Biochemist: What are the two sequences?

Structural biologist: The target is the archaeal protein ACR: MKIRFNKKSFSLDVKTVSPFGKFTGLMFKSRNTSNLLFKFHQNELCTIHSFFVFFPFLAIWLDKNNNVLEWNFVRSFTLAVTPKNSPAMLIELPLNRKNLDIFSLFVDKKETFKYL

The starting design is a 66-residue minibinder: NDSSSESREDRKKREAITYGLKAITVGIAVAKKLKDSGDEEGAEFILSAAEDIYFRVVKLVRELEN

Modelled complex:
């Protein structure tokens, strides 16, 4: 999957989450699990949580054309993260060694090092 | 003064409460499974986390009542 941020394109490997997997997400997974892709319908609730997610992750909110609309650095056990925009998709990107290059585009490396 | 319209912040709190209640339920089930498999330390860790979620949910409910 390619996403666009600051007029540059980046490739990501993602696993599309089924409708039944939208609540569970990264719950009880290891930090080396797959990156997740969530697709939203019109008027669908886009709020996410990180209860029982034992590692930080990056929430990347996308429009229908894979442009980055906004992003959040989400810590473990966060009650709710709600986008300001009306996104079409969300990528949840676990903080791990595979994702460091992409992660550092959005979050300072010094900040992310604390959690590795 | 008699408006019942829900703010965006109150809607977020209701969503967080719903997720918290679901997460507590899952946590209790996982803790029971861990305990039944002999991982008592893991079960206690999960239950402690579920308890923290419970207190955060209670705080949100009280905020909605004000």
């Amino acid at each position: 999957m390619k996403i666009r941020f600051n007029k540059k394109s980046f490739s990501l490997d993602v696993k599309t989450v089924s409708p039944f997997g939208k609540f569970t997400g990264l719950m009880f997974k290891s930090r080396n699990t797959s990156n997740l892709l969530f697709k939203f319908h019109q008027n669908e609730l886009c709020t996410i949580h990180s209860f029982f997610v034992f590692f930080p992750f990056l929430a990347i909110w996308l429009d229908k054309n894979n442009n980055v609309l906004e992003w959040n650095f989400v810590r473990s056990f966060t009650l709710a993260v709600t986008p300001k925009n009306s996104p079409a998709m969300l990528i949840e990107l676990p903080l791990n060694r595979k994702n460091l290059d992409i992660f550092s585009l959005f979050v300072d490396k010094k900040e992310t090092f604390k959690y590795l | 003064n008699d408006s019942s319209s829900e703010s965006r912040e109150d809607r977020k709190k209701r969503e967080a409460i719903t997720y918290g209640l679901k997460a507590i339920t899952v946590g209790i089930a996982v803790a029971k499974k861990l305990k039944d498999s002999g991982d008592e330390e893991g079960a206690e860790f999960i239950l402690s986390a579920a308890e923290d979620i419970y207190f955060r949910v209670v705080k949100l409910v009280r905020e909605l009542e004000n």

Every structure and binding effect we discuss is a computational prediction, not a measurement.

Biochemist: What is the site like?

Structural biologist: It is mostly loops, and rich in aromatics. The binder's two helices cover target Phe23, Phe28, Phe51, Phe52, Phe54 and Phe77, along with Leu79. The early part of helix 1 lies by target Leu45, Thr47, Thr82 and Pro83.

Biochemist: What do Lys12→Ile, Tyr19→Leu and Val26→Ala do to the binder?

Structural biologist: Together they are predicted to strengthen binding greatly, and this becomes the reference, our best design so far. All lie in helix 1. Ile12 keeps lysine's contact with target Thr82, without the charge. Leu19 gives up target Phe51 and a hydrogen bond to the Thr47 backbone but reaches Ile48. Ala26 loses target Phe28 and only grazes Met27. No single mutation can take the credit.

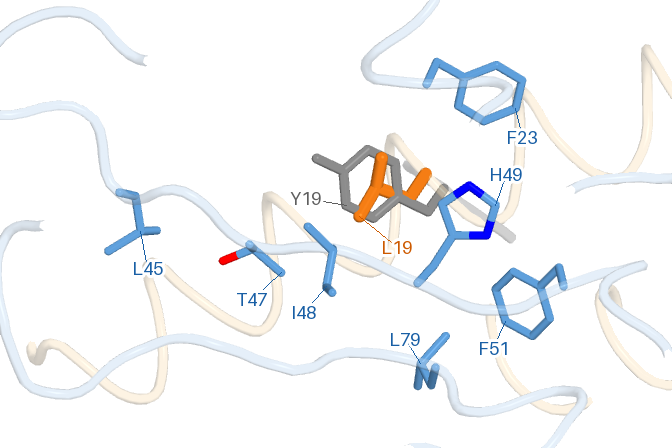
Tyr19→Leu near target Phe23, Thr47 and His49, with the old side chain gray, the new one orange and target residues blue. Throughout, dashed lines are the polar contacts of just the one model drawn; the text counts only contacts that most of the models share.

Biochemist: And Arg8→Tyr, Ile12→Leu and Ala16→Gly?

Structural biologist: Computed binding goes down sharply, so we keep the reference. There, Arg8 hydrogen-bonds to the target's Pro83 backbone, Ile12 meets Thr82 and Ala16 meets Leu79. The variant cannot be placed reliably, though glycine may loosen helix 1.

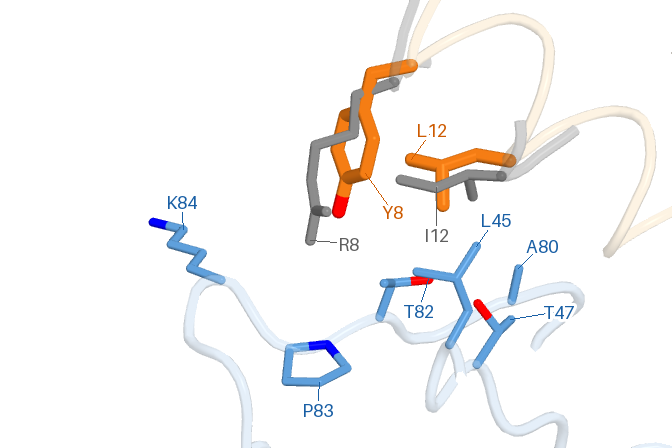
Arg8→Tyr and Ile12→Leu near target Thr82 and Pro83.

Biochemist: What about Ala23→Gln alone?

Structural biologist: It is predicted to be very harmful and is dropped. Ala23 nestles against target Phe51 and Phe52. Glutamine's position is uncertain, but a longer, polar side chain probably fits poorly against those rings.

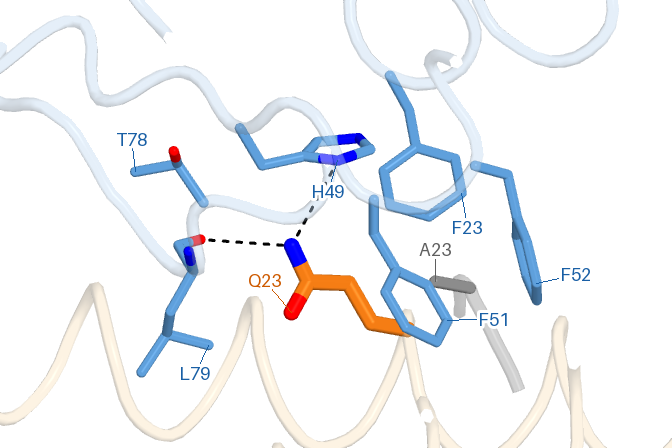
Ala23→Gln beside target Phe51 and Phe52.

Biochemist: How do Arg8→Glu, Leu19→Arg and Ile53→Leu fare?

Structural biologist: They are predicted to destabilize the complex severely, so the reference stands. No dependable arrangement emerges. Glutamate cannot donate Arg8's hydrogen bond, Arg19 brings charge toward target Phe23 and His49, and Leu53 reshapes helix 2's contact with target Phe51 and Phe52. Any could matter.

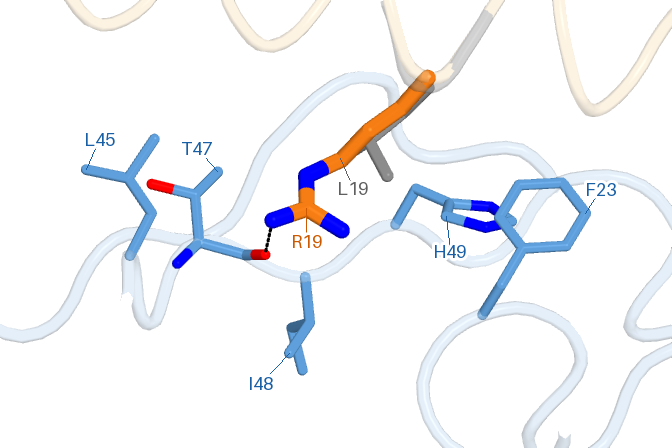
Leu19→Arg near target Phe23, Thr47 and His49.

Biochemist: Next, Ile12→Ala, Glu15→Asp and Phe45→Arg?

Structural biologist: That set is predicted to weaken binding greatly and is discarded. The first two shorten side chains that reach target Thr82, Leu45 and Thr47, and the third replaces a ring lying against target Phe54. Lost packing is plausible, but the new geometry is unclear.

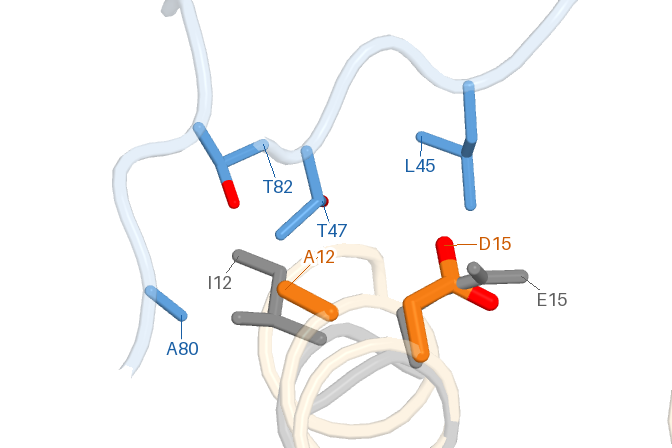
Glu15→Asp and Ile12→Ala near target Leu45, Thr47 and Thr82.

Biochemist: What happens with just Arg8→Ile?

Structural biologist: Computed binding falls steeply, so arginine stays. Isoleucine merely brushes target Leu45 and cannot hydrogen-bond to the Pro83 backbone. I infer that this bond matters, which also fits the rounds with tyrosine and glutamate here.

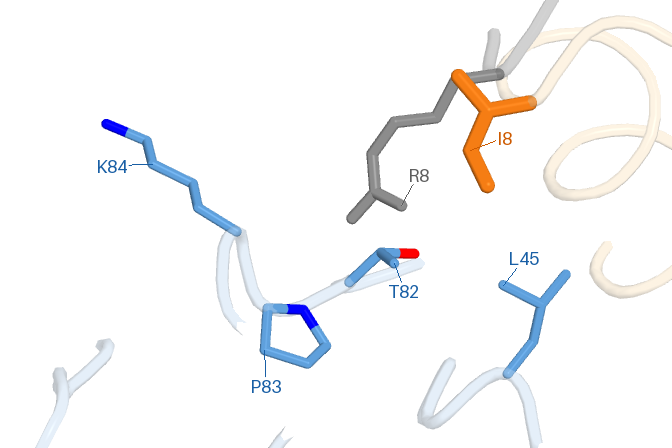
Arg8→Ile near target Leu45 and Pro83.

Biochemist: And Arg11→Ile, Glu15→Arg and Ile46→Met?

Structural biologist: They are predicted to impair binding badly and are not kept. Ile11 nearly loses arginine's contact with target Leu45, while Arg15 reverses the charge against Leu45 and Thr47. Met46 extends beyond target Phe52 to Phe28 and Phe54, so wider contact at one position guarantees nothing.

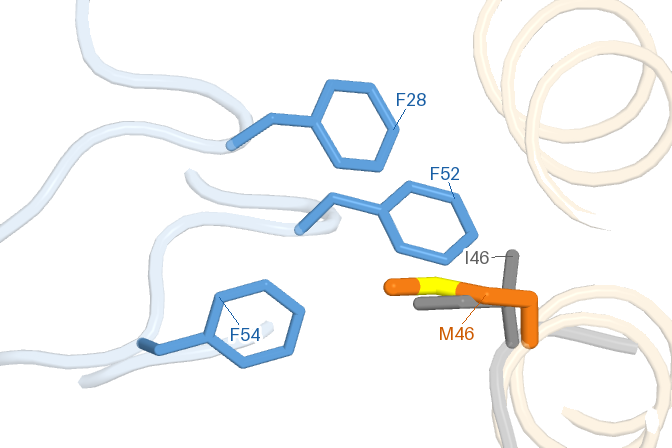
Ile46→Met among target Phe28, Phe52 and Phe54.

Biochemist: What of Ala23→Val, Phe45→Tyr and Ile46→Arg?

Structural biologist: The combination is predicted to be very harmful, leaving the reference unchanged. The original residues lie against target Phe51, Phe52 and Phe54. Added bulk at 23 or charge at 46 could disturb that patch, though the variant has no trustworthy placement to check.

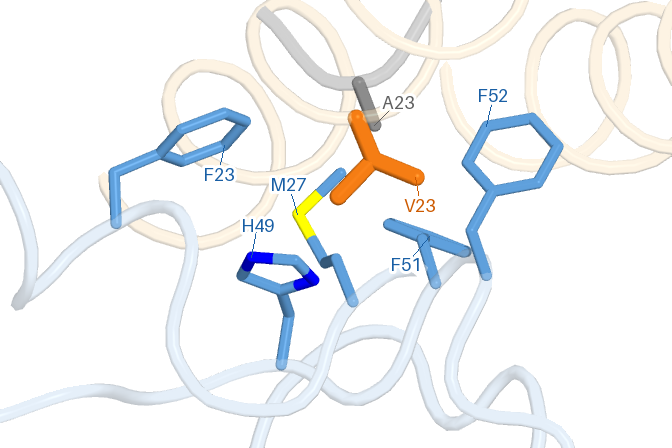
Ala23→Val near target Phe51 and Phe52, with the variant overlaid on the earlier design's pose.

Biochemist: Then Glu15→Ile, Ala26→Met and Phe55→Lys?

Structural biologist: These are predicted to improve binding, and all enter the reference. Ile15 meets target Leu45 and Thr47 as glutamate does, but with a nonpolar surface. Met26 reaches target Thr24, Met27 and Phe28, where alanine hardly touches. Neither residue at 55 makes lasting contact, while binder Arg56 gains target Leu79. Better hydrophobic packing is likely, though the contributions are inseparable.

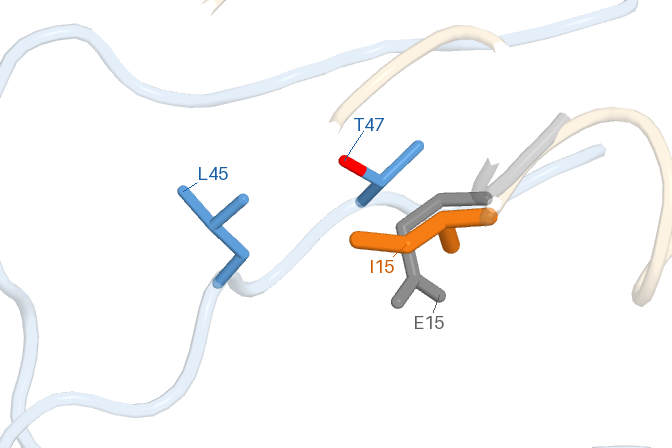
Glu15→Ile beside target Leu45 and Thr47.

Biochemist: What about Ser37→Ala, Ala49→Leu and Arg62→Glu?

Structural biologist: Computed binding is about the same, so the reference holds. Positions 37 and 62 stay off the target. Leu49 keeps target Phe52 and Phe77 and adds Phe54, but binder Phe45 loses that same ring.

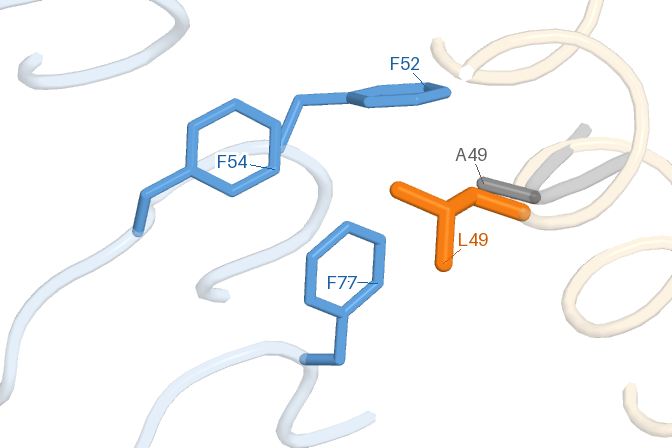
Ala49→Leu among target Phe52, Phe54 and Phe77.

Biochemist: And Ala49→Leu with Ile28→Leu and Glu51→Arg?

Structural biologist: They are predicted to be harmless, without earning a place in the reference. Leu49 again adds target Phe54, and binder positions 28 and 51 have no steady contact before or after.

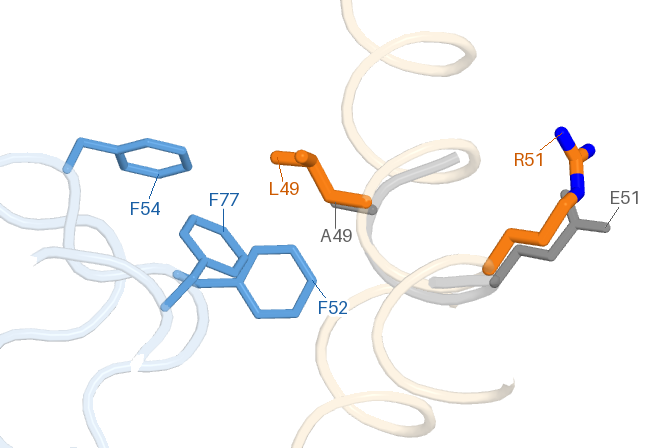
Ala49→Leu and Glu51→Arg, shown with target Phe52, Phe54 and Phe77.

Biochemist: How about Leu19→Tyr, Ile53→Lys and Leu60→Phe?

Structural biologist: They are predicted to destabilize the complex greatly and are set aside. In the reference, Leu19 meets target Phe23, Thr47 and His49, and Leu60 meets Leu79. Ile53 sits among target Phe51, Phe52 and Phe77, where burying lysine would probably be costly. The variant's placement is too uncertain to assign blame.

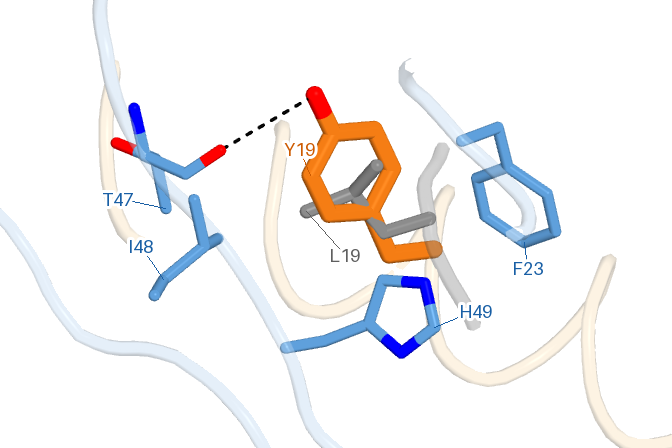
Leu19→Tyr near target Phe23, Thr47 and His49.

Biochemist: What does Ser5→Gly do?

Structural biologist: It is predicted to leave binding essentially unchanged, and serine stays. Neither residue in this binder loop holds on to the target.

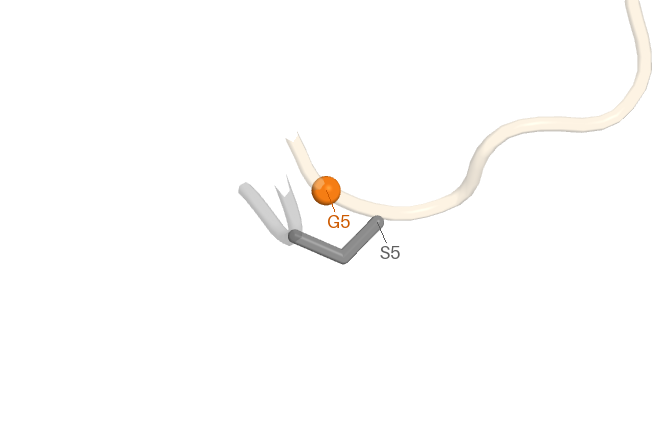
Ser5→Gly, with no target residue near enough to show.

Biochemist: And Leu19→Asn?

Structural biologist: Computed binding goes up, making this the new reference. Asparagine keeps target Phe23 and His49 and lets go of Thr47. A compact polar group may suit the histidine's neighborhood, but no new hydrogen bond appears, and the contacts don't explain the gain.

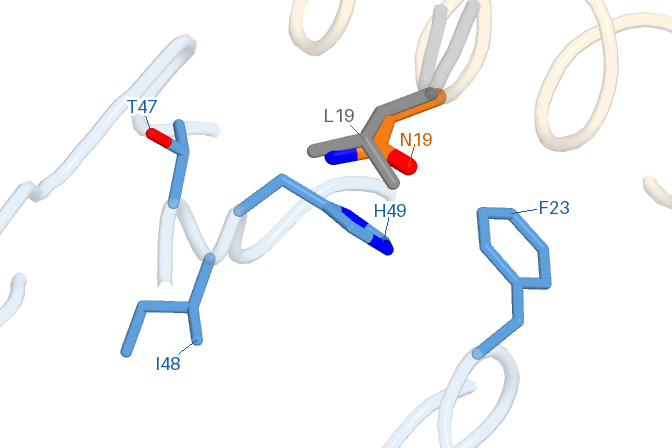
Leu19→Asn near target Phe23, Thr47 and His49.

Biochemist: What about Ala49→Leu by itself?

Structural biologist: It is predicted to be neutral, so alanine remains. Leucine gains target Phe54, while binder Phe45 loses it and binder Asn19 loses target Phe23. Those changes may cancel.

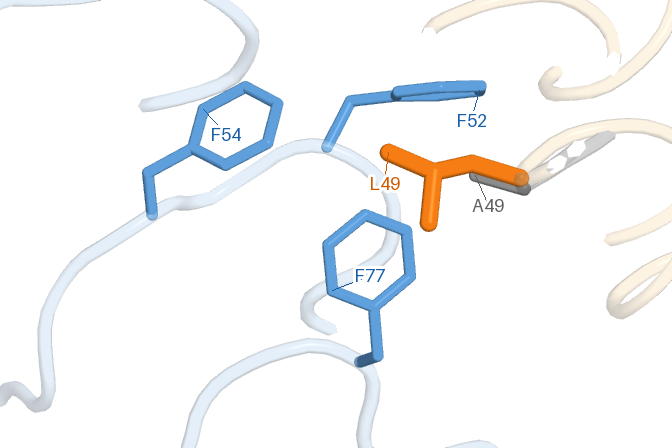
Ala49→Leu beside target Phe52, Phe54 and Phe77.

Biochemist: And Asp10→Gln, Glu41→Asp and Leu47→Ala?

Structural biologist: Computed binding hardly moves, and they are not carried forward. None of these binder positions engages the target steadily, before or after.

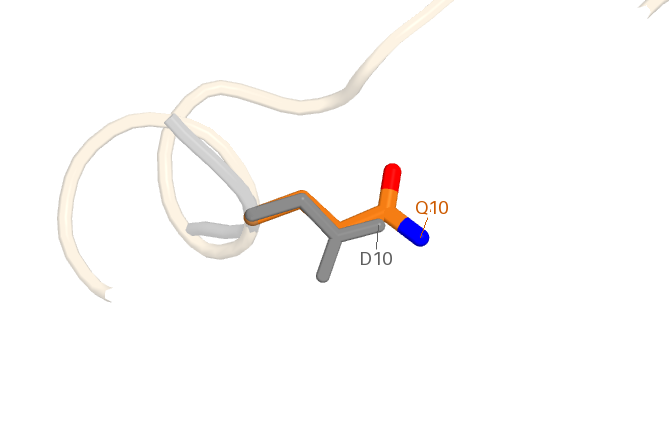
Asp10→Gln, with no target residue within drawing range.

Biochemist: What about Ile12→Lys, Ile15→Glu and Asn19→Leu?

Structural biologist: These reversions are predicted to weaken binding greatly, so the reference stays. Lys12 still meets target Thr82, Leu19 regains Thr47, and Glu15 keeps Leu45 and Thr47 while hydrogen-bonding to the latter. The previous round at position 19 suggests leucine costs something, and returning charges to packed positions may cost more than that bond repays.

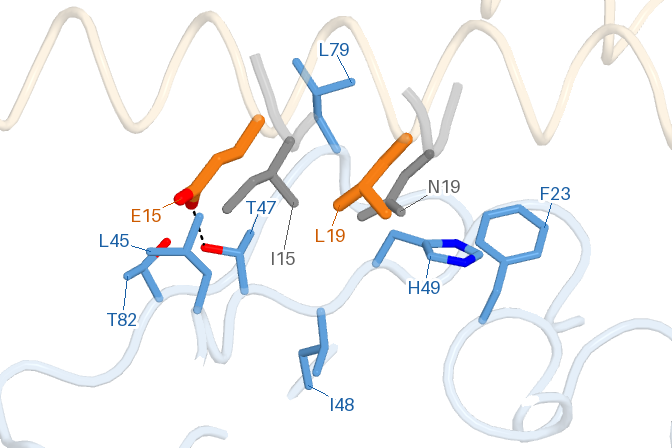
Asn19→Leu and Ile15→Glu near target Phe23, Leu45, Thr47 and His49.

Biochemist: Which design is best overall?

Structural biologist: The one from the Leu19→Asn round: NDSSSESREDRIKRIAITNGLKAITMGIAVAKKLKDSGDEEGAEFILSAAEDIYKRVVKLVRELEN

Relative to the start, it carries Lys12→Ile, Glu15→Ile, Tyr19→Asn, Val26→Met and Phe55→Lys. It is predicted to bind far more strongly, with a confidently modelled interface.

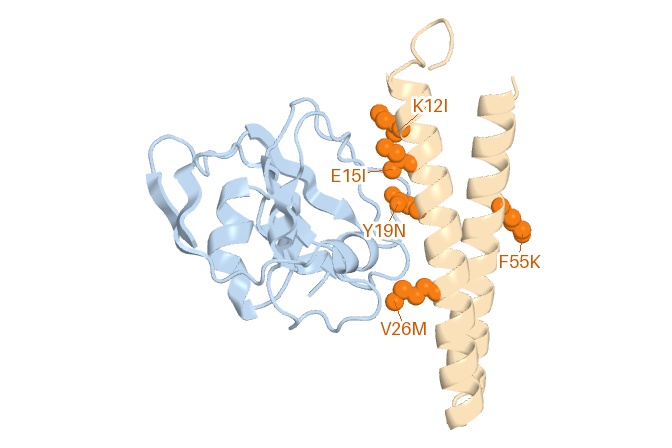
The final complex, with the target pale blue, the binder pale orange and side chains that differ from the start as orange spheres.

Biochemist: So what does this target want from a binder?

Structural biologist: The clearest predictions, from single mutations, favor Arg8 reaching the target's Pro83 backbone, a small Ala23 against Phe51 and Phe52, and asparagine over leucine at 19, beside Phe23 and His49. Grouped mutations suggest nonpolar isoleucines at 12 and 15, facing target Thr82, Leu45 and Thr47, and methionine at 26, facing Met27 and Phe28.

On helix 2, the favored design keeps hydrophobic Phe45, Ile46 and Ile53 on the target's aromatic patch, Leu60 on Leu79, and Arg56 bonded to the Phe77 backbone. Position 49 accepts alanine or leucine, and changes confined to residues off the interface do little. The predictions argue against replacing Arg8, enlarging Ala23 and, less directly, putting charges against the target's phenylalanines.